# Substitutions in a minibinder against a Pseudocercospora BTB domain-containing protein

Target, a BTB domain-containing protein from Pseudocercospora: MQAFEVGPVGHVDRKPFRVHCHVLWERSDTFRPPAPPLNQRINLPDQNPDCFETYVQWLYHETFRFPAAVRDLPWDKKWRFIWECYFMGETLAEMTFCDALMDRIVKAATSEDQHGDGLTSTDAFWTNITELVDTAYRMTAPGSKARAFFVDIIVSYCTMEQIQEFRGVSSQCLFEVLKAFVALVDRSGTRPKLNEDACQLHRHAKLQNGQTCPSKREEDF

Starting design, a 66-residue minibinder: MGYLWIFILTDADGNTQYLFLPADASSAEEARAAFAANRDRFQRTVREDYGPDIEIELLAVHPTHR

Predicted starting complex, target first:
């Protein structure tokens, strides 16, 4: 049995775990040989014990069974918990666990009810996702699949009204979103041409009915 | 971000345990250098949390990305 201690030292929520070594050696990307020897306690003070419990359940059952404290939470808090598990998985280099979570994340994000309404059609989703985007860009390196997911979900589902929520979001995320849209425009083969009539870019006041743009009055050059 | 410090903690009796902490670094060399530059702070923290006789040693720096 491999012993783990998860959560801040001295905190009431710090929790011990014991996991069969053969389960770790078969399923874990990080906690397998030549990893630390058996019978040495592993301390994870920066990790959430509820997320680690979810990870341990996944090691044994290959399914996600959230702790009782999470199972009865509203969907927006469950969504935040699922992403917290994912970020723990990235921190611990548990890529197989992250991939399994990403499958659940994508399934949840793309599911629709009988009316065609889904998670991405709600204003609550778009309001809550901005915090997760900033967390993802803070906690991951460039090229992470978490960043790719958030870029993809924005590009696929965000409306003009919903994009207003992203004004203060990570500039790295906004640039990646912009690049994804530019790529879509390039693939379409249709790109607006600069208007040759420069009047819309002039600094003059709004023209009243019948008035001519000042620069057009000098066409005799 | 991007790396994991793996420390070994040794008490006065020679008993060991591991401590895994996220390292916010752009390379393994940077992560090692950050520990080396802050060794006394890490040593104080682990003695407060794990015992007054604990000695900390950096065992490995593990990348968390591919």
């Amino acid at each position: 049995m491999q012993a783990f201690e998860v959560g801040p030292v001295g905190h009431v929520d710090r929790k011990p775990f014991r996991v069969h070594c053969h389960v770790l050696w078969e399923r874990s990307d990080t906690f397998r040989p030549p990893a630390p020897p058996l019978n040495q306690r592993i301390n994870l003070p920066d990790q959430n014990p509820d997320c680690f419990e979810t990870y341990v359940q996944w090691l044994y059952h290959e399914t996600f069974r959230f702790p009782a404290a999470v199972r009865d939470l509203p969907w927006d808090k469950k969504w935040r918990f699922i992403w917290e598990c994912y970020f723990m998985g990235e921190t611990l280099a548990e890529m197989t666990f992250c991939d399994a979570l990403m499958d659940r994340i994508v399934k949840a994000a793309t599911s629709e009810d009988q009316h065609g309404d889904g998670l991405t059609s709600t204003d609550a989703f778009w309001t809550n996702i901005t915090e997760l985007v900033d967390t993802a860009y803070r906690m991951t390196a460039p090229g992470s699949k978490a960043r790719a997911f958030f870029v993809d979900i924005i590009v696929s589902y965000c409306t003009m009204e919903q994009i207003q929520e992203f004004r203060g979001v990570s500039s790295q995320c906004l640039f990646e979103v912009l690049k994804a849209f530019v790529a879509l425009v390039d693939r379409s083969g249709t790109r607006p041409k600069l208007n040759e009539d420069a009047c819309q870019l002039h600094r003059h006041a709004k023209l009243q009915n019948g008035q001519t743009c000042p620069s057009k009055r000098e066409e005799d050059f | 971000m991007g790396y994991l410090w793996i420390f070994i903690l040794t008490d006065a009796d020679g008993n060991t345990q591991y401590l895994f902490l996220p390292a916010d670094a752009s390379s393994a060399e940077e992560a090692r250098a950050a520990f080396a530059a802050n060794r006394d702070r890490f040593q104080r923290t682990v003695r407060e949390d794990y015992g007054p006789d604990i000695e900390i040693e950096l065992l490995a720096v593990h990348p968390t990305h591919r």

In the starting model, the binder's second strand paired with the target's backbone at R41 and N43. Its side chains reached target F31, P36, P37, I42, L44 and P45, a largely nonpolar surface. The binder's first helix rested against target V9, and its C-terminal loop lay by target T91, A93 and M95. All structures and outcomes here were computed, so they are plausible predictions that no experiment has checked.

1. M1G removed the side chain of the binder's first residue, which sat in a loop against target M139. Once the substitution was made, the predicted interaction was strengthened, and this mutant became the running best. G1 only grazed target R138 and M139. The contacts did not explain the gain, but they suggested that the methionine's packing was dispensable.

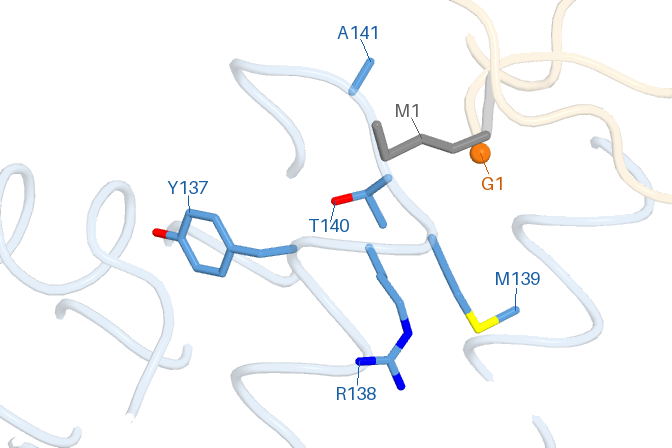
M1G near target R138 and M139, with the old side chain in gray, the new residue in orange and target residues in blue. Each close-up shows one of several predicted models, with close polar atoms joined by dashes; the text goes by what most predictions agree on, which may be fewer bonds.

2. F20Q put an amide in the binder's second strand, replacing a ring that touched target F31, I42 and L44. Predicted recognition of the target deteriorated sharply. The mutant could not be placed reliably on the target, probably because this greasy patch offered a polar side chain few hydrogen-bond partners.

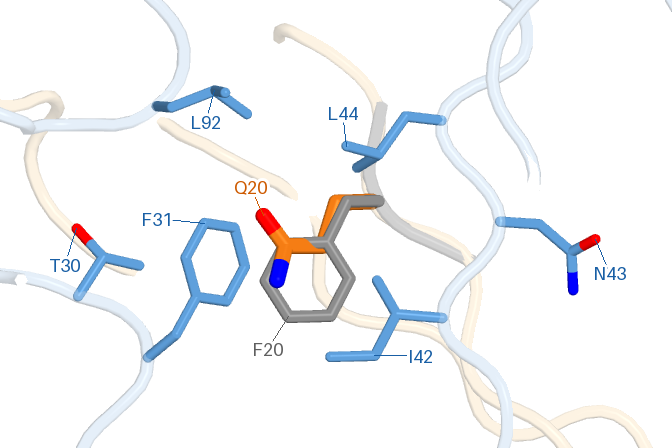
F20Q overlaid on the earlier pose, with target F31, I42 and L44.

3. Y50L shortened a residue in the binder's first helix that lay against target V9 and N43. Put simply, it made the modelled binder stick less tightly. L50 kept V9 but lost N43, suggesting that the ring's reach mattered. A hydrogen bond gained between binder Q17 and target R41 evidently did not compensate.

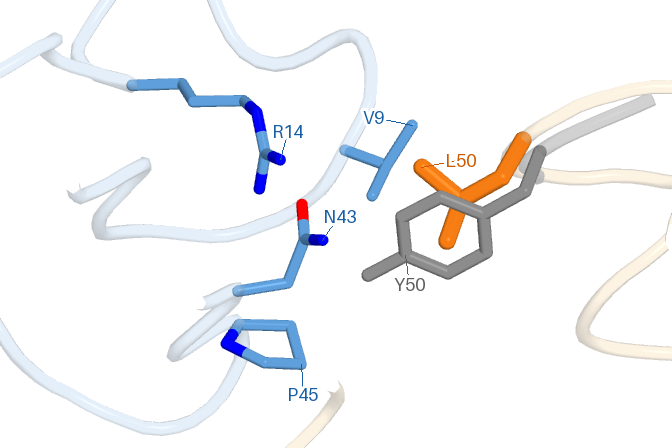
Y50L with target V9 and N43.

4. D49F swapped an acid for an aromatic ring in the same helix, where the aspartate touched target V9. The mutant's predicted affinity seemed about the same as that of the running best, and it was not kept. F49 also touched V9, so the larger, greasier side chain apparently found nothing more to grip.

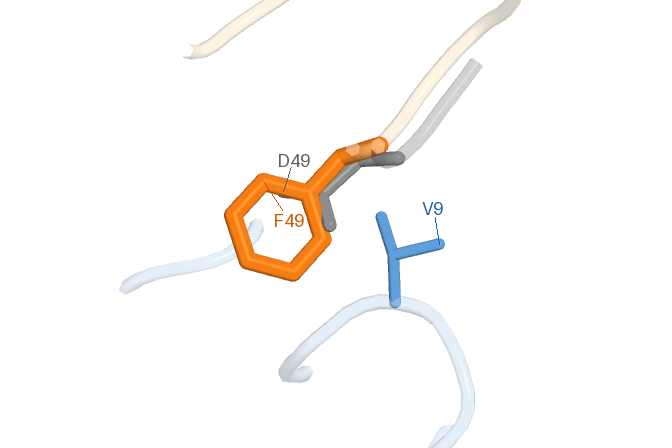
D49F beside target V9.

5. L4K brought a positive charge into the binder's first strand, where leucine rested on target T91. In the model, this seemed to hurt binding badly. No dependable arrangement of the complex emerged. Partly burying a charge may have been costly, or the site may have needed leucine's shape.

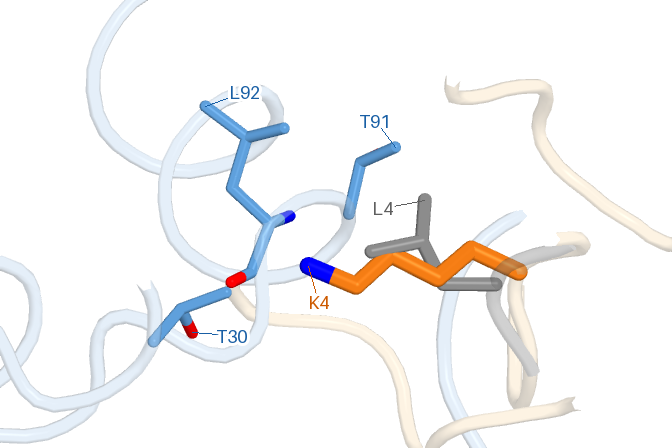
L4K overlaid on the earlier pose, with target T30, T91 and L92.

6. L4M exchanged the same leucine, next to target T91, for an unbranched nonpolar residue. Computed affinity turned out far lower, and the binder's position on the target was uncertain. Since methionine is uncharged, the result pointed to side-chain shape, whether needed at the interface or within the binder's own fold.

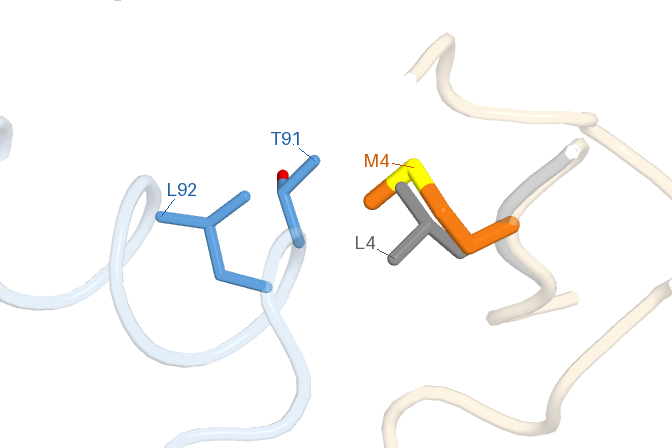
L4M superposed on the earlier pose, with target T91 and L92.

7. F20I replaced the binder's ring against target F31, I42 and L44 with a smaller, branched side chain. With this substitution, the predicted interaction was undermined. I20 retained I42, L44 and the backbone hydrogen bond to target N43, but no longer reached F31. It probably left the patch underfilled.

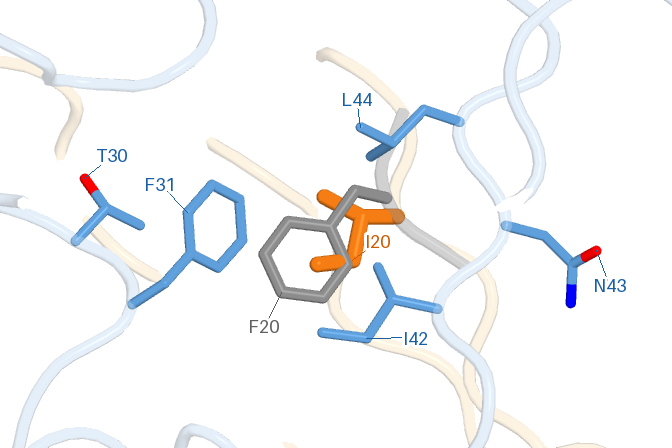
F20I with target F31, I42 and L44.

8. G1W placed a bulky ring at the binder's N-terminus, where glycine had brushed target R138 and M139. Modelled recognition continued essentially unaltered, so glycine stayed. W1 settled against target T140 and A141, but packing at a presumably mobile chain end seemed to be worth little.

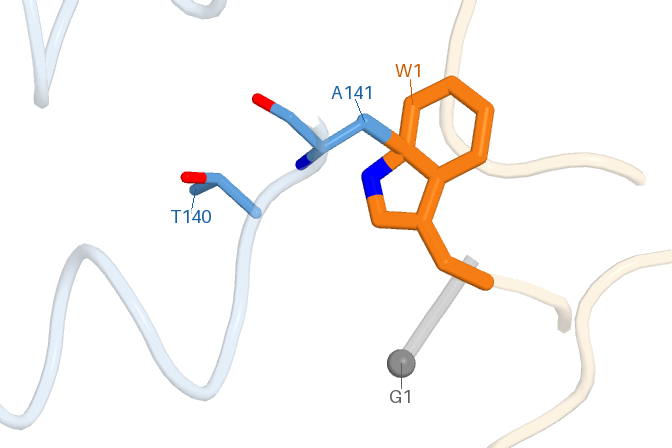
G1W with target T140 and A141, the old binder overlaid on the new pose.

9. R66Q removed the side-chain charge from the binder's last residue, a loop position that only skimmed target M95 in the running best. The binder was predicted to stick more tightly, and R66Q was carried forward with M1G. Q66 touched M95 just as lightly, leaving the improvement unexplained by contacts.

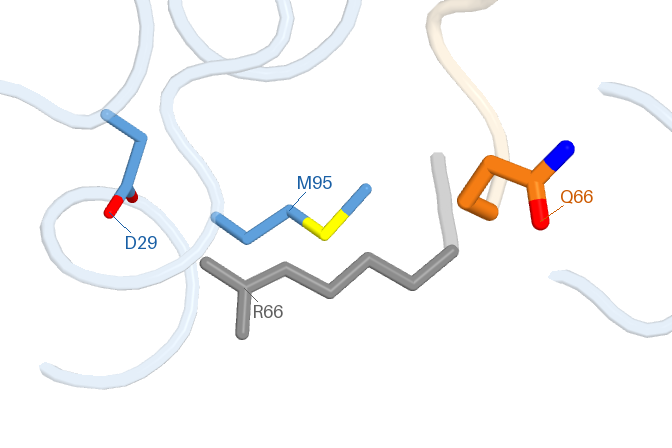
R66Q with target D29 and M95.

10. F20L put leucine in the binder's pairing strand, where phenylalanine met target F31, I42 and L44. Compared with the running best, the mutant's computed affinity was lower. L20 still reached those residues and kept the backbone bond to target N43. A broad, flat ring likely filled the space more snugly than leucine did.

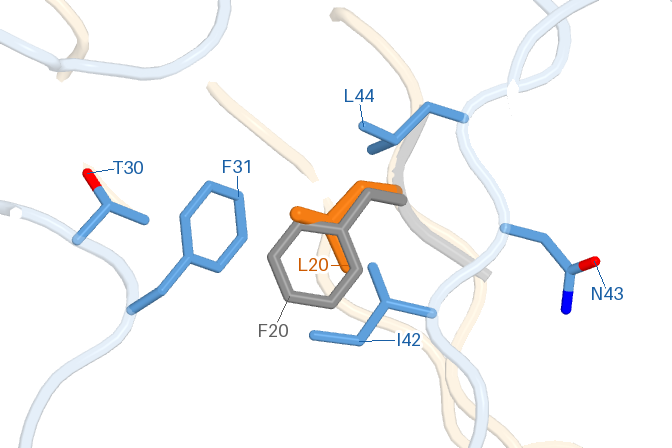
F20L with target F31, I42 and L44.

11. L4R introduced a long, charged side chain into the binder's first strand, where leucine now touched both T91 and L92 of the target. This appeared to harm predicted binding severely. The model found no convincing bound position, consistent with a tight space suited to leucine's size and branching.

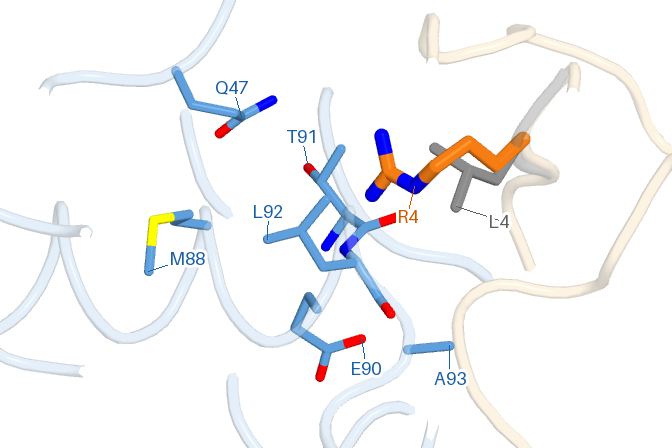
L4R overlaid on the earlier pose, with target E90, T91 and L92.

12. L59Y enlarged a residue in the binder's third strand that had only glancing contact with target P36. Predicted affinity came out roughly unchanged, and leucine was retained. Y59 packed against P36 and binder Q66 against target M95, while binder L4 lost target L92. These shifts may have cancelled out.

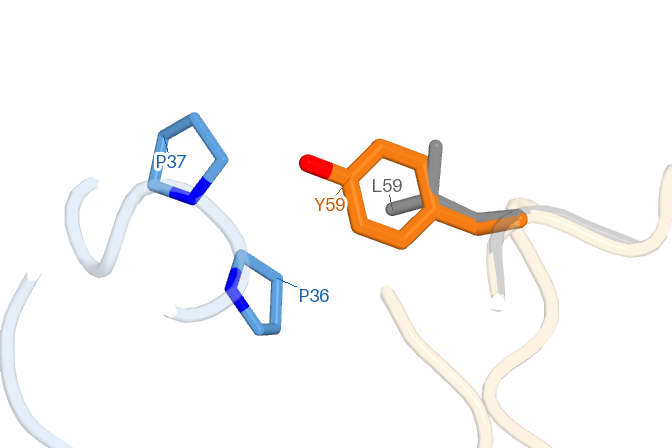
L59Y with target P36 and P37.

13. Y18N shrank a residue in the binder's second strand. The tyrosine had lain against target P36, P37, Q40 and I42, hydrogen-bonded to the P37 backbone, and paired through its own backbone with target R41 and N43. Once it was replaced, the modelled interaction was greatly weakened, with no trustworthy placement of the binder. Asparagine was probably too short and polar to cover the prolines and support the strand pairing.

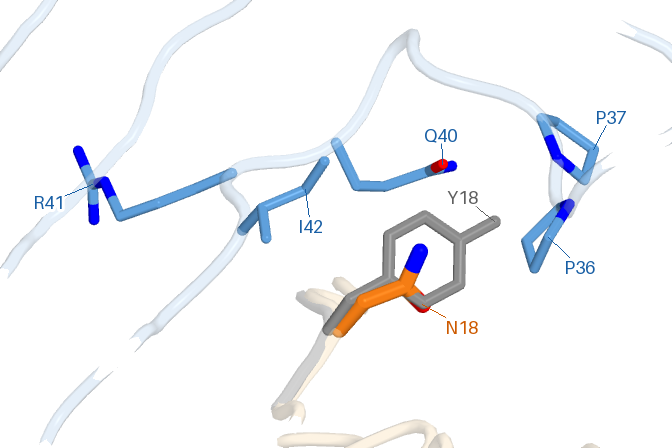
Y18N superposed on the earlier pose, with target P36, P37, Q40 and I42.

14. L4F set an aromatic ring where the binder's first-strand leucine touched target T91 and L92. Predicted recognition deteriorated steeply. F4 touched only L92, and binder T64 lost its contact with target A93. The rigid, bulkier ring may have disturbed the packing around it.

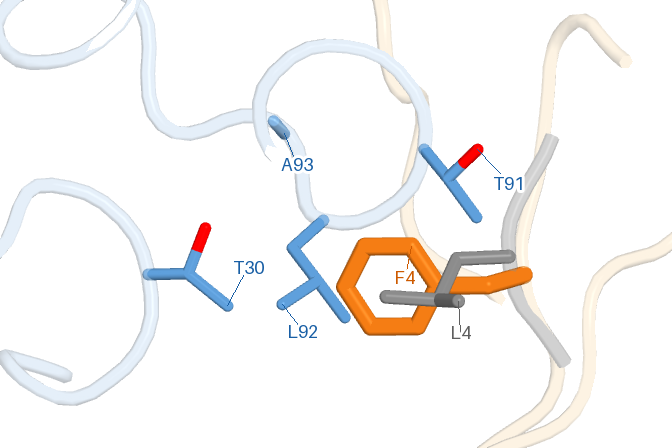
L4F with target T91, L92 and A93.

15. Y18W widened the binder's ring that covered target P36, P37, Q40 and I42. In short, the mutant was expected to hold the target less tightly. W18 preserved that packing and the strand pairing, but traded the hydrogen bond with the P37 backbone for one with Q40. Tyrosine's hydroxyl and narrower ring probably suited this target loop better.

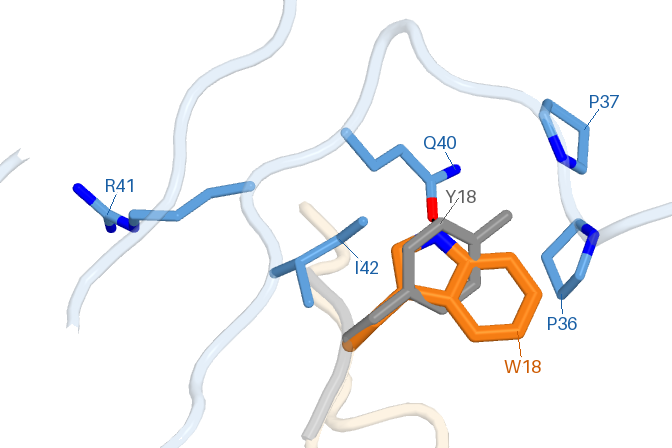
Y18W with target P36, P37, Q40 and I42.

16. H62K lengthened a side chain in the binder's third strand that scarcely reached target T30 and A93. The mutant's predicted affinity was higher, and it became the running best. K62 packed against both residues, plausibly helped by its long, flexible chain. Binder L4 lost target T91 here, suggesting that this contact alone did not account for that position's sensitivity.

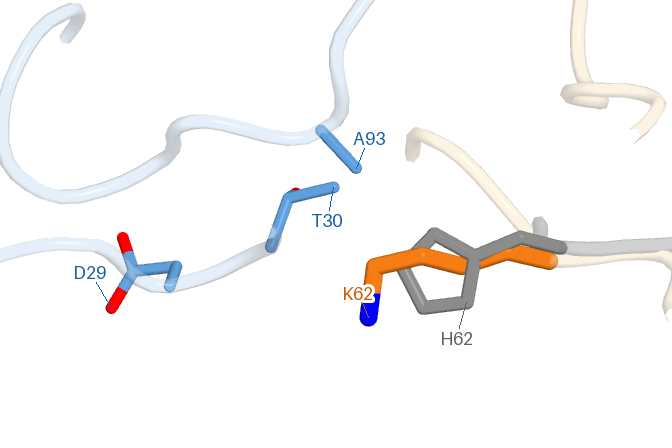
H62K with target D29, T30 and A93.

17. F20Q was made again, now alongside R66Q and H62K, with the binder's phenylalanine still resting on target F31, I42 and L44. It seemed to damage predicted binding heavily and was discarded. Once more no reliable complex emerged, so gains elsewhere apparently could not offset a polar group on this nonpolar patch.

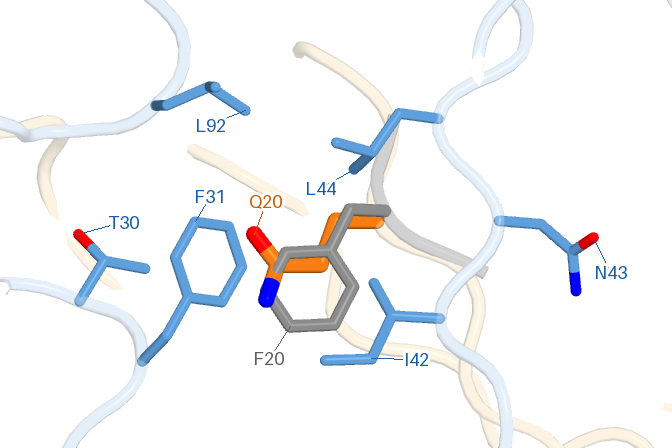
F20Q laid onto the earlier pose, with target F31, I42 and L44.

The best design combined M1G, R66Q and H62K, and was predicted to bind far better than the starting design.

Final sequence: GGYLWIFILTDADGNTQYLFLPADASSAEEARAAFAANRDRFQRTVREDYGPDIEIELLAVKPTHQ

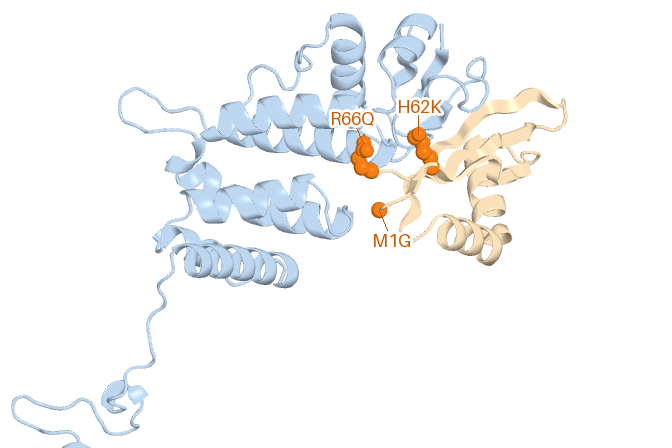
The whole final complex, with the target in pale blue, the binder in pale orange and side chains that differ from the start as orange spheres.

The predictions favored a binder whose strand paired with target R41 and N43 and carried aromatic side chains onto the neighbouring surface. Binder position 18 did best as tyrosine, covering target P36 and P37 and hydrogen-bonding to the P37 backbone. Position 20 did best as phenylalanine, spanning target F31, I42 and L44. At both, the nonpolar alternatives fared worse and the polar amides far worse. Binder position 4 called for leucine, as charged, unbranched and aromatic replacements all carried large penalties.

Around that core, the models preferred binder Y50 to leucine against target V9 and N43, and binder K62 to histidine against target T30 and A93. At the binder's ends they favored G1 and Q66 over the starting residues, though neither made much contact. Added aromatic bulk at binder positions 1, 49 and 59 brought no clear benefit. The changes most to be avoided were replacing binder L4 and trading the ring of Y18 or F20 for a smaller polar side chain.